We began with an 88-residue minibinder set against a DUF6881 domain-containing protein from Amycolatopsis.

The target sequence: MPSYKKVIWHHDYPDQPVLLYSETGDDGYETRKVDLYRDGRQDYADESTSIGTTFLGQEPEPALEEIAADAAFTLFVIDADEFEAVWRSALRSHRPQMSSDEVHG

The starting design: GIRISLESDEVRFYMNFRNPERVKEAVEERLEDYDVTVDIEEDGDDYILTLRASGEVTEEMVEVVLSILLSAYGLRANYEEKEFIELQ

The predicted pose of the binder on its target:
Amino acid sequence: MPSYKKVIWHHDYPDQPVLLYSETGDDGYETRKVDLYRDGRQDYADESTSIGTTFLGQEPEPALEEIAADAAFTLFVIDADEFEAVWRSALRSHRPQMSSDEVHG
Amino acid sequence: GIRISLESDEVRFYMNFRNPERVKEAVEERLEDYDVTVDIEEDGDDYILTLRASGEVTEEMVEVVLSILLSAYGLRANYEEKEFIELQ
Repeated sequence: MPSYKKVIWHHDYPDQPVLLYSETGDDGYETRKVDLYRDGRQDYADESTSIGTTFLGQEPEPALEEIAADAAFTLFVIDADEFEAVWRSALRSHRPQMSSDEVHG
Repeated sequence: GIRISLESDEVRFYMNFRNPERVKEAVEERLEDYDVTVDIEEDGDDYILTLRASGEVTEEMVEVVLSILLSAYGLRANYEEKEFIELQ
């Protein structure tokens, strides 16, 4: 069964994500990821797709206890519904719009 | 970790995680508007991603690759890993 988490990453870099949402498989590897940036950008990745510089982790995720012990992170274990809402929001933010020409042409 | 060797028109990133070809593809896609080539080679237990520009390698190009690599390391990447970046 996949597991889901939300991690706040405490840092001052302007170009790195501040909220990291992940779906993790039973083997400890991410299967989907959404990165949220200070400017509101929501980049995502899965097995076949990487948006922006967001890329699926290629290392097993640390144990939850290791993440929770790291002062750079604040960890929340979340349910599938919360992750899916964030995932859909990220996909929606990158969805091509219908052309105005086609509607009013 | 991530180590970098920089020349005026070339930068090499040393990495040791799985799927270096997937990382190469992501870098190529993100930098497709730049006049650069991306190569991967094996060096012992490491992989070397080499970015070659027709002009100079810019800080923007380096930052893109670093961001992808940090994301690929995931929660194991931290501020100290970024401080191992050697710029010439």

Every structure here was computed, so each effect on binding is a prediction rather than a measurement.

The binder's first two helices gathered around target Phe55, and the loop leading into helix 1 lay against target Gln58. Helix 3 set binder Leu75 into a hydrophobic patch formed by target Val7, Pro62, Ile67 and Phe73. This was our first working design, the one a variant had to beat to take its place.

The first variant was Arg22→Lys/Ser71→Asn. Binder Arg22, in helix 1, had touched target Phe55 and hydrogen-bonded to the Glu47 backbone. Binder Ser71, in helix 2, had bonded to target Lys33 and the Phe55 backbone. In this variant, predicted binding was weaker than in the working design. No reliable pose emerged. Asparagine may have been too large for serine's hydrogen-bond network, though either substitution could have been responsible.

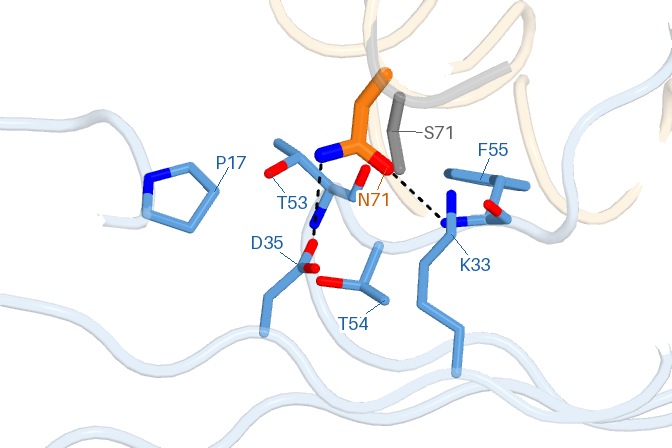
Ser71→Asn, with the old side chain gray, the new one orange, and target residues including Lys33, Thr53 and Phe55 blue. In every panel, a dashed line is a polar contact in that particular model; the text goes by what most predictions agree on, which may be fewer bonds.

Next came Phe17→Leu/Arg76→Pro. The binder's loop residue Phe17 had rested on target Gln58, while Arg76 in helix 3 had met target Pro62 and bonded to the Pro60 backbone. Per the model, binding moved neither up nor down to speak of, and the working design stayed. Leucine only grazed target Gln58 and Glu59, and proline lay against target Phe73. A tie like this can conceal opposing effects.

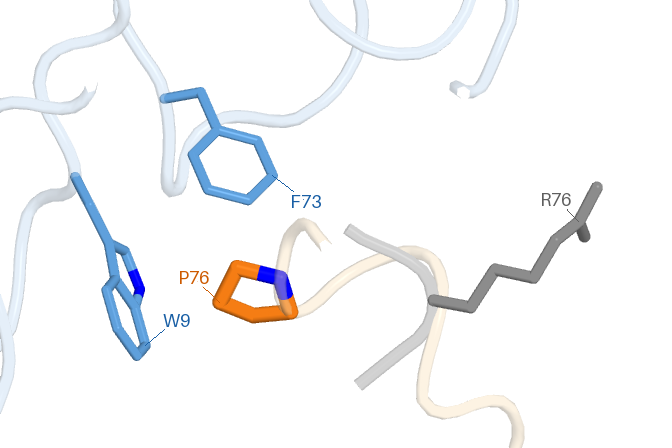
Arg76→Pro near target Trp9 and Phe73, with the old binder laid onto the new pose.

Ile68→Tyr changed a helix 2 residue that had nestled against target Thr53 and Phe55. In short, predicted binding went sharply downward. The binder could not be placed with confidence, perhaps because the bulky ring did not fit where isoleucine had.

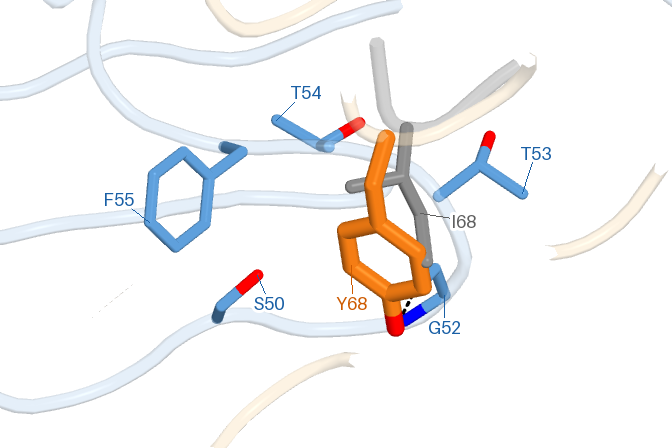
Ile68→Tyr beside target Gly52, Thr53 and Phe55.

Arg18→Val/Leu75→Ile altered a loop arginine that had lain on target Tyr29 and Gln58, along with the leucine in the hydrophobic patch. After these substitutions, the binder was expected to hold on far more loosely than the working design. There was no dependable pose to inspect. Isoleucine branches closer to the backbone and may have fitted the patch poorly, but this pair did not separate the two effects.

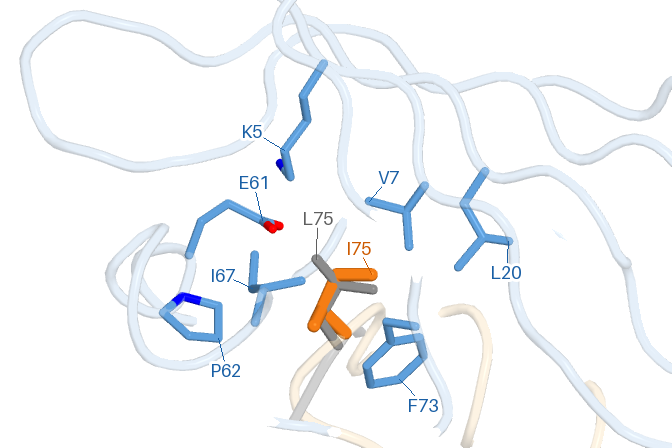
Leu75→Ile among target Val7, Pro62, Ile67 and Phe73.

Ile68→Gln returned to the binder position facing target Thr53 and Phe55. Here the computed binding was far weaker than that of the working design, again without a trustworthy pose. Since both tyrosine and glutamine fared badly, the site seemed to prefer a compact, nonpolar side chain.

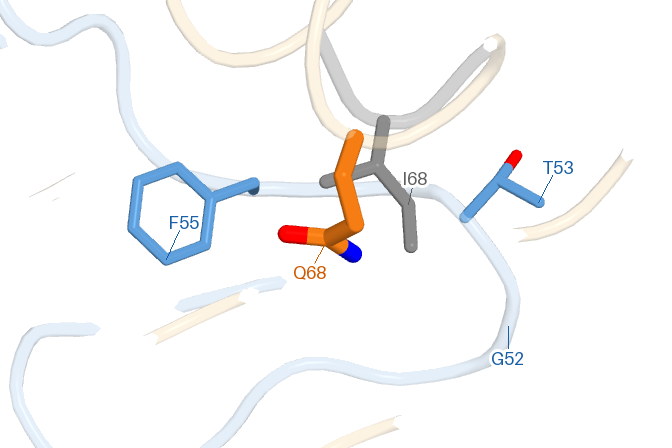
Ile68→Gln with target Gly52, Thr53 and Phe55.

Arg18→Thr replaced only the arginine on target Tyr29 and Gln58. It yielded a binder predicted to grip about as firmly as the working design, and was not kept. Threonine just skimmed target Gln58 and Glu59. Arginine thus looked dispensable at this stage, which cast suspicion on Leu75→Ile in the earlier pair.

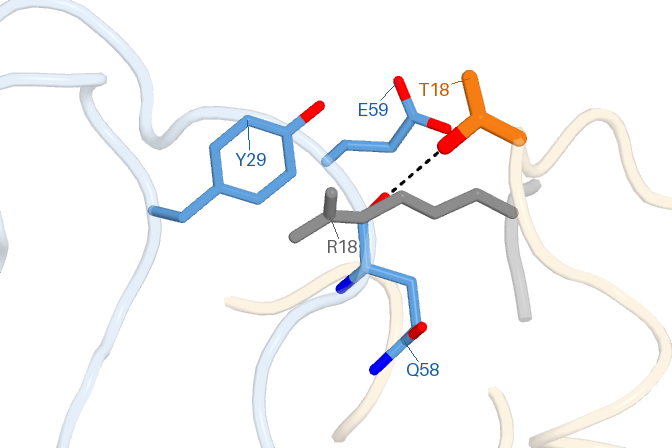
Arg18→Thr near target Tyr29, Gln58 and Glu59.

Phe17→Leu then came alone, removing the ring that had rested on target Gln58. In this variant, the modeled association was stronger, and it became the working design. Leucine kept the Gln58 contact. Farther off, binder Asn78 met target Trp9 and binder Tyr79 met target Phe73, while binder Arg76 lost its bond to the target backbone. The gain may have come from helix 3 settling differently, and it suggested that proline at binder position 76 had earlier canceled a benefit.

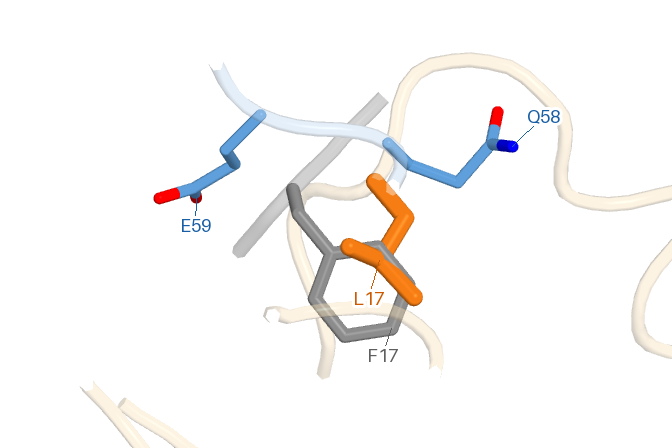
Phe17→Leu beside target Gln58 and Glu59.

Tyr79→Met changed a helix 3 residue that now lay on target Asp70 and Phe73. Per the model, binding moved upward, and the substitution was carried forward. Methionine reached target Pro62, Glu66, Ile67 and Phe73, its flexible, nonpolar chain probably following the hydrophobic surface better than a rigid ring. Elsewhere, binder Arg18 gained a hydrogen bond to target Tyr29, and binder Leu75 slipped off target Phe73.

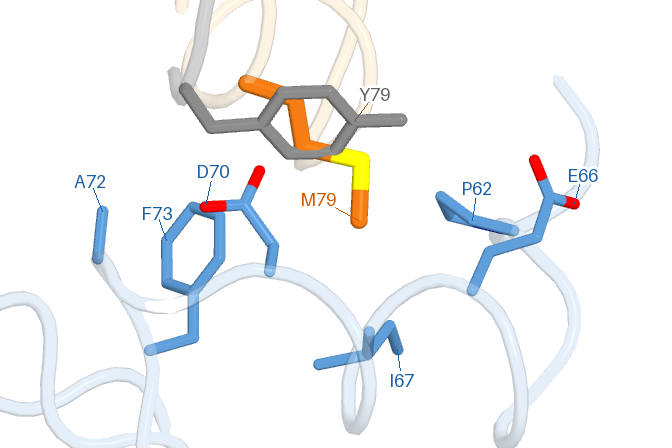
Tyr79→Met among target Pro62, Glu66, Ile67, Asp70 and Phe73.

Glu63→Ser/Ala72→Met lay within helix 2. Binder Glu63 had sat near the like charge of target Asp15, and binder Ala72 had touched target Phe55 and shared a backbone hydrogen bond with Gln58. The predicted direction for binding was upward, so both joined the working design. Serine scarcely met Asp15, while methionine kept alanine's contacts and also leaned on Gln58. Binder Arg18 and Asn19 now bonded to target Gln58 through their backbones. Relief of charge repulsion, fuller packing, or both could explain the gain.

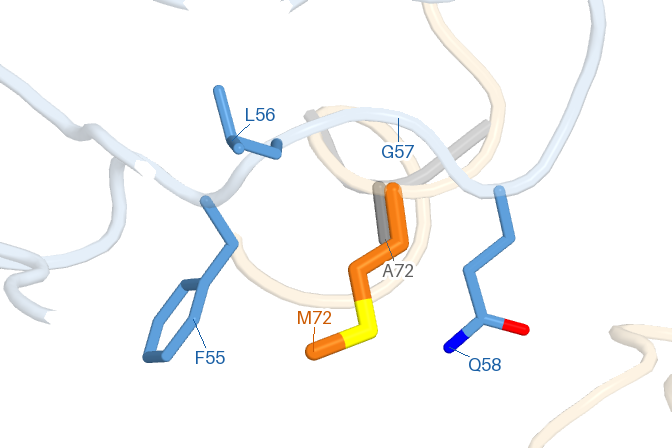
Ala72→Met along the target loop from Phe55 to Gln58.

Then came Arg18→Lys/Leu75→Phe. The arginine had bonded to target Tyr29 and Gln58. The leucine had filled the patch, touching target Phe73 once more, with a backbone bond to target Glu61. After the change, the binder was predicted to hold on more loosely than the working design. Lysine shifted to target Glu59, and phenylalanine additionally reached target Lys5 and Leu20, but binder Arg76 lost a salt bridge to target Glu66. The wider reach apparently did not make up for the lost polar contacts.

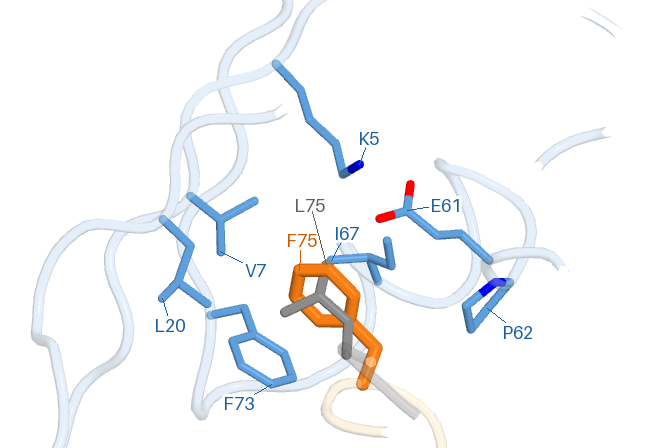
Leu75→Phe amid target Lys5, Val7, Leu20, Pro62, Ile67 and Phe73.

Asn19→Asp altered a loop residue whose backbone had bonded to target Gln58. For this variant, computed binding was far weaker than that of the working design. Aspartate hardly reached Gln58, and binder Leu17 and Arg18 lost their contacts with it too. Because aspartate closely matches asparagine in shape, the new charge or the missing amide donor probably unsettled the loop.

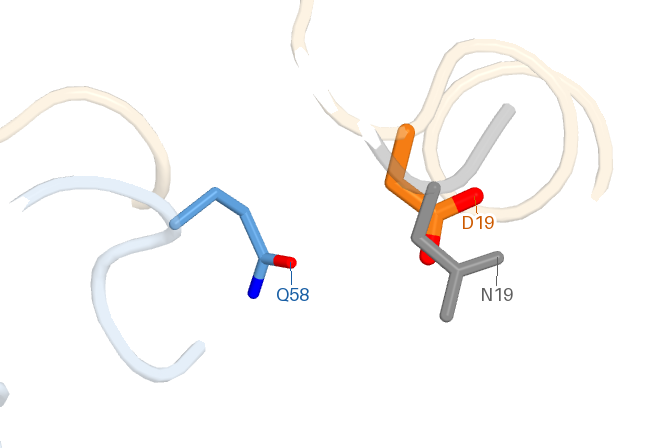
Asn19→Asp next to target Gln58.

Leu75→Gln replaced the leucine lying on target Val7, Glu61, Pro62, Ile67 and Phe73. It gave a binder expected to grip less firmly than the working design. Glutamine retained only Pro62, presumably because its polar amide was poorly suited to burial among hydrophobic side chains.

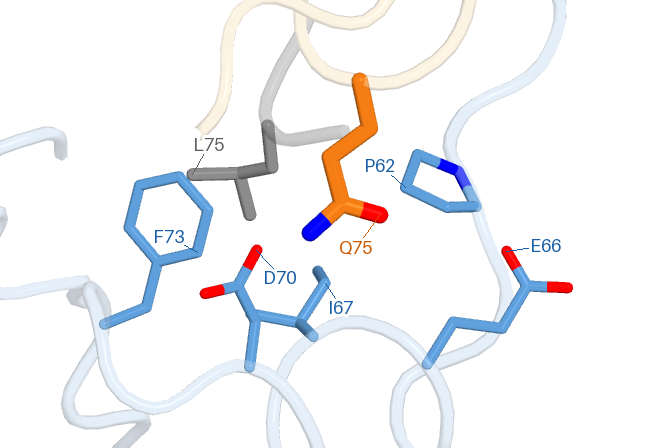
Leu75→Gln near target Pro62, Ile67 and Phe73, with the old binder superimposed on the new pose.

Asn16→Lys/Leu75→Ile changed that same leucine together with a loop asparagine that had brushed target Glu59. In this variant, predicted binding was far weaker than in the working design. Lysine found no lasting partner. Isoleucine picked up target Leu20 but gave up Glu61 and Pro62, and binder Arg18 lost its bonds to target Tyr29 and Gln58. Isoleucine had now featured in two large losses, which suggested a shape mismatch, although it was never tested alone.

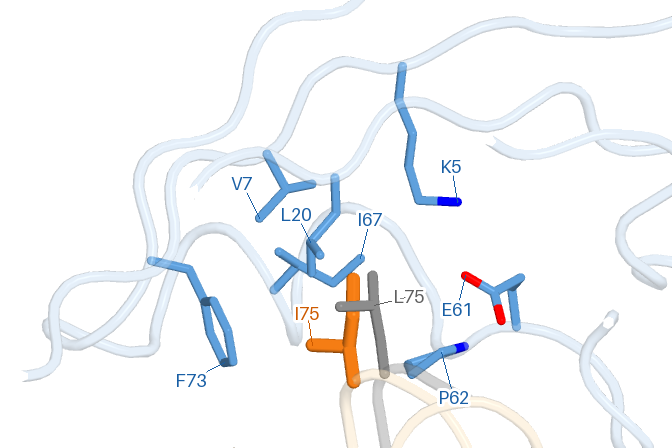
Leu75→Ile with target Val7, Leu20, Glu61, Pro62, Ile67 and Phe73.

Ser67→Phe/Ile68→Leu changed neighbors in helix 2. Both had touched target Thr53, and the isoleucine also Phe55. Afterward, the modeled binder held on far more loosely than the working design. Phenylalanine lay on target Gln16 and Thr53, leucine kept only Phe55, and binder Arg30 lost contacts with target Ser50 and Phe55. The added bulk or the altered branching may have spoiled a close fit.

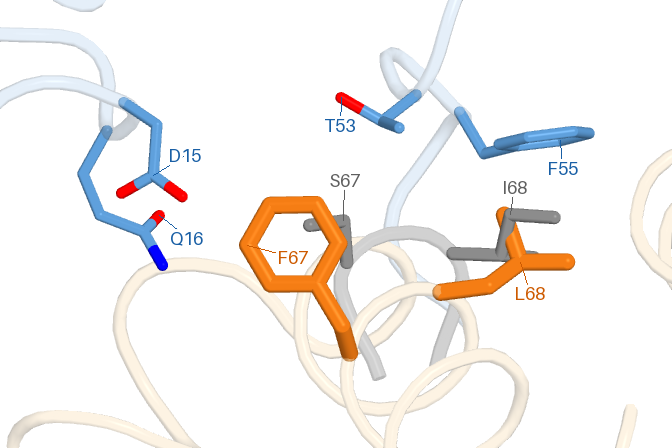
Ser67→Phe/Ile68→Leu facing target Asp15, Gln16, Thr53 and Phe55.

In Asn19→Thr/Arg30→Gln, the asparagine had made its backbone bond to target Gln58. The arginine, in helix 1, had bonded to the backbones of target Ser50 and Gly52 and touched Phe55. This variant's predicted binding was weaker than the working design's. Glutamine held only Gly52. Threonine bonded to Gln58, but binder Leu17 and Arg18 lost their contacts there, echoing the aspartate variant and hinting at a disturbed loop.

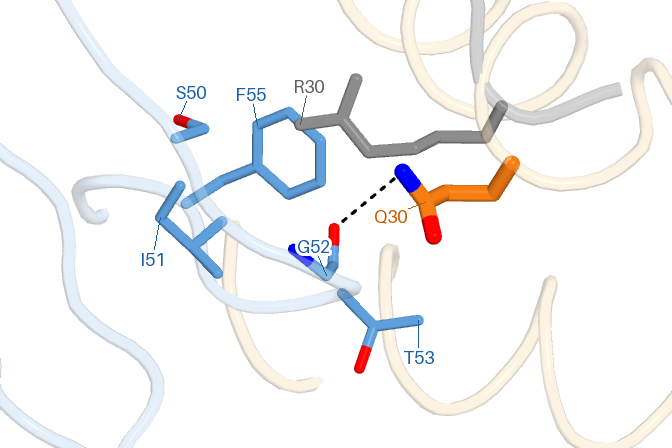
Arg30→Gln beside target Ser50, Gly52 and Phe55.

Arg30→Asn/Glu81→Pro replaced the same arginine, along with a glutamate in the loop after helix 3 that had touched and hydrogen-bonded to target Tyr13. The pair yielded a binder predicted to grip more firmly, and it became the working design. Asparagine kept just the bond to the target Gly52 backbone, and proline rested on Tyr13. Binder Asn78 gained a backbone bond to target Trp9, while binder Leu75 let go of target Glu61. These contacts do not clearly explain the gain. Proline may have stiffened the loop, but neither substitution was isolated.

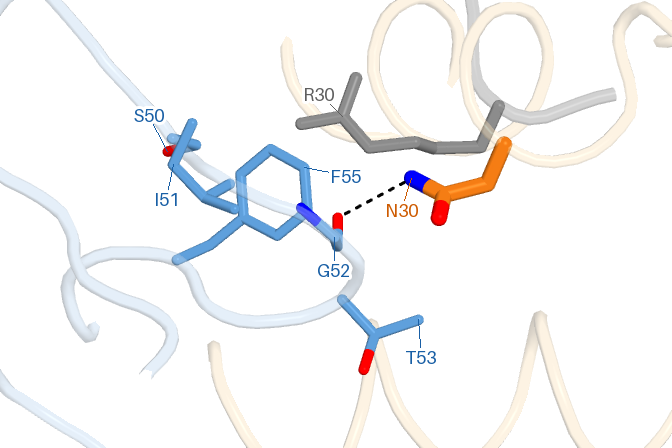
Arg30→Asn beside target Ser50, Gly52 and Phe55.

That left Phe17→Leu/Arg30→Asn/Glu63→Ser/Ala72→Met/Tyr79→Met/Glu81→Pro as the best design overall, with a confidently modeled interface and predicted binding far better than at the start.

Its sequence: GIRISLESDEVRFYMNLRNPERVKEAVEENLEDYDVTVDIEEDGDDYILTLRASGEVTEEMVSVVLSILLSMYGLRANMEPKEFIELQ

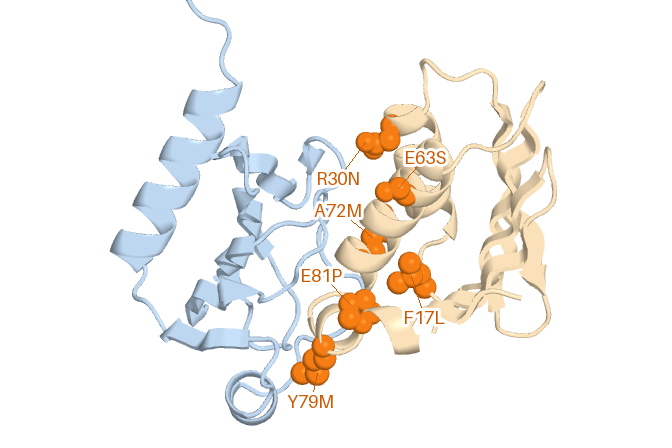
The whole final complex, with the target pale blue, the binder pale orange, and side chains that differ from the start as orange spheres.

So what did this target want from a binder? The predictions favored two well-fitted hydrophobic anchors: binder Ile68 on target Thr53 and Phe55, and binder Leu75 in the patch of target Val7, Pro62, Ile67 and Phe73, with a flexible methionine at binder position 79 alongside. Small polar residues, binder Ser67 and Ser71, supplied hydrogen bonds to target Gln16 and Lys33, respectively. Against target Gln58, the favored binder loop had leucine at 17 and asparagine at 19. Binder Ser63 with Met72, and Asn30 with Pro81, were favored as pairs, with their separate contributions unknown.

The predictions argued against an aromatic or polar residue at binder position 68, a polar one at 75, and a negative charge at 19. Less certainly, because those substitutions came in pairs, they also disfavored reshaping binder Leu75 or enlarging the serines at 67 and 71.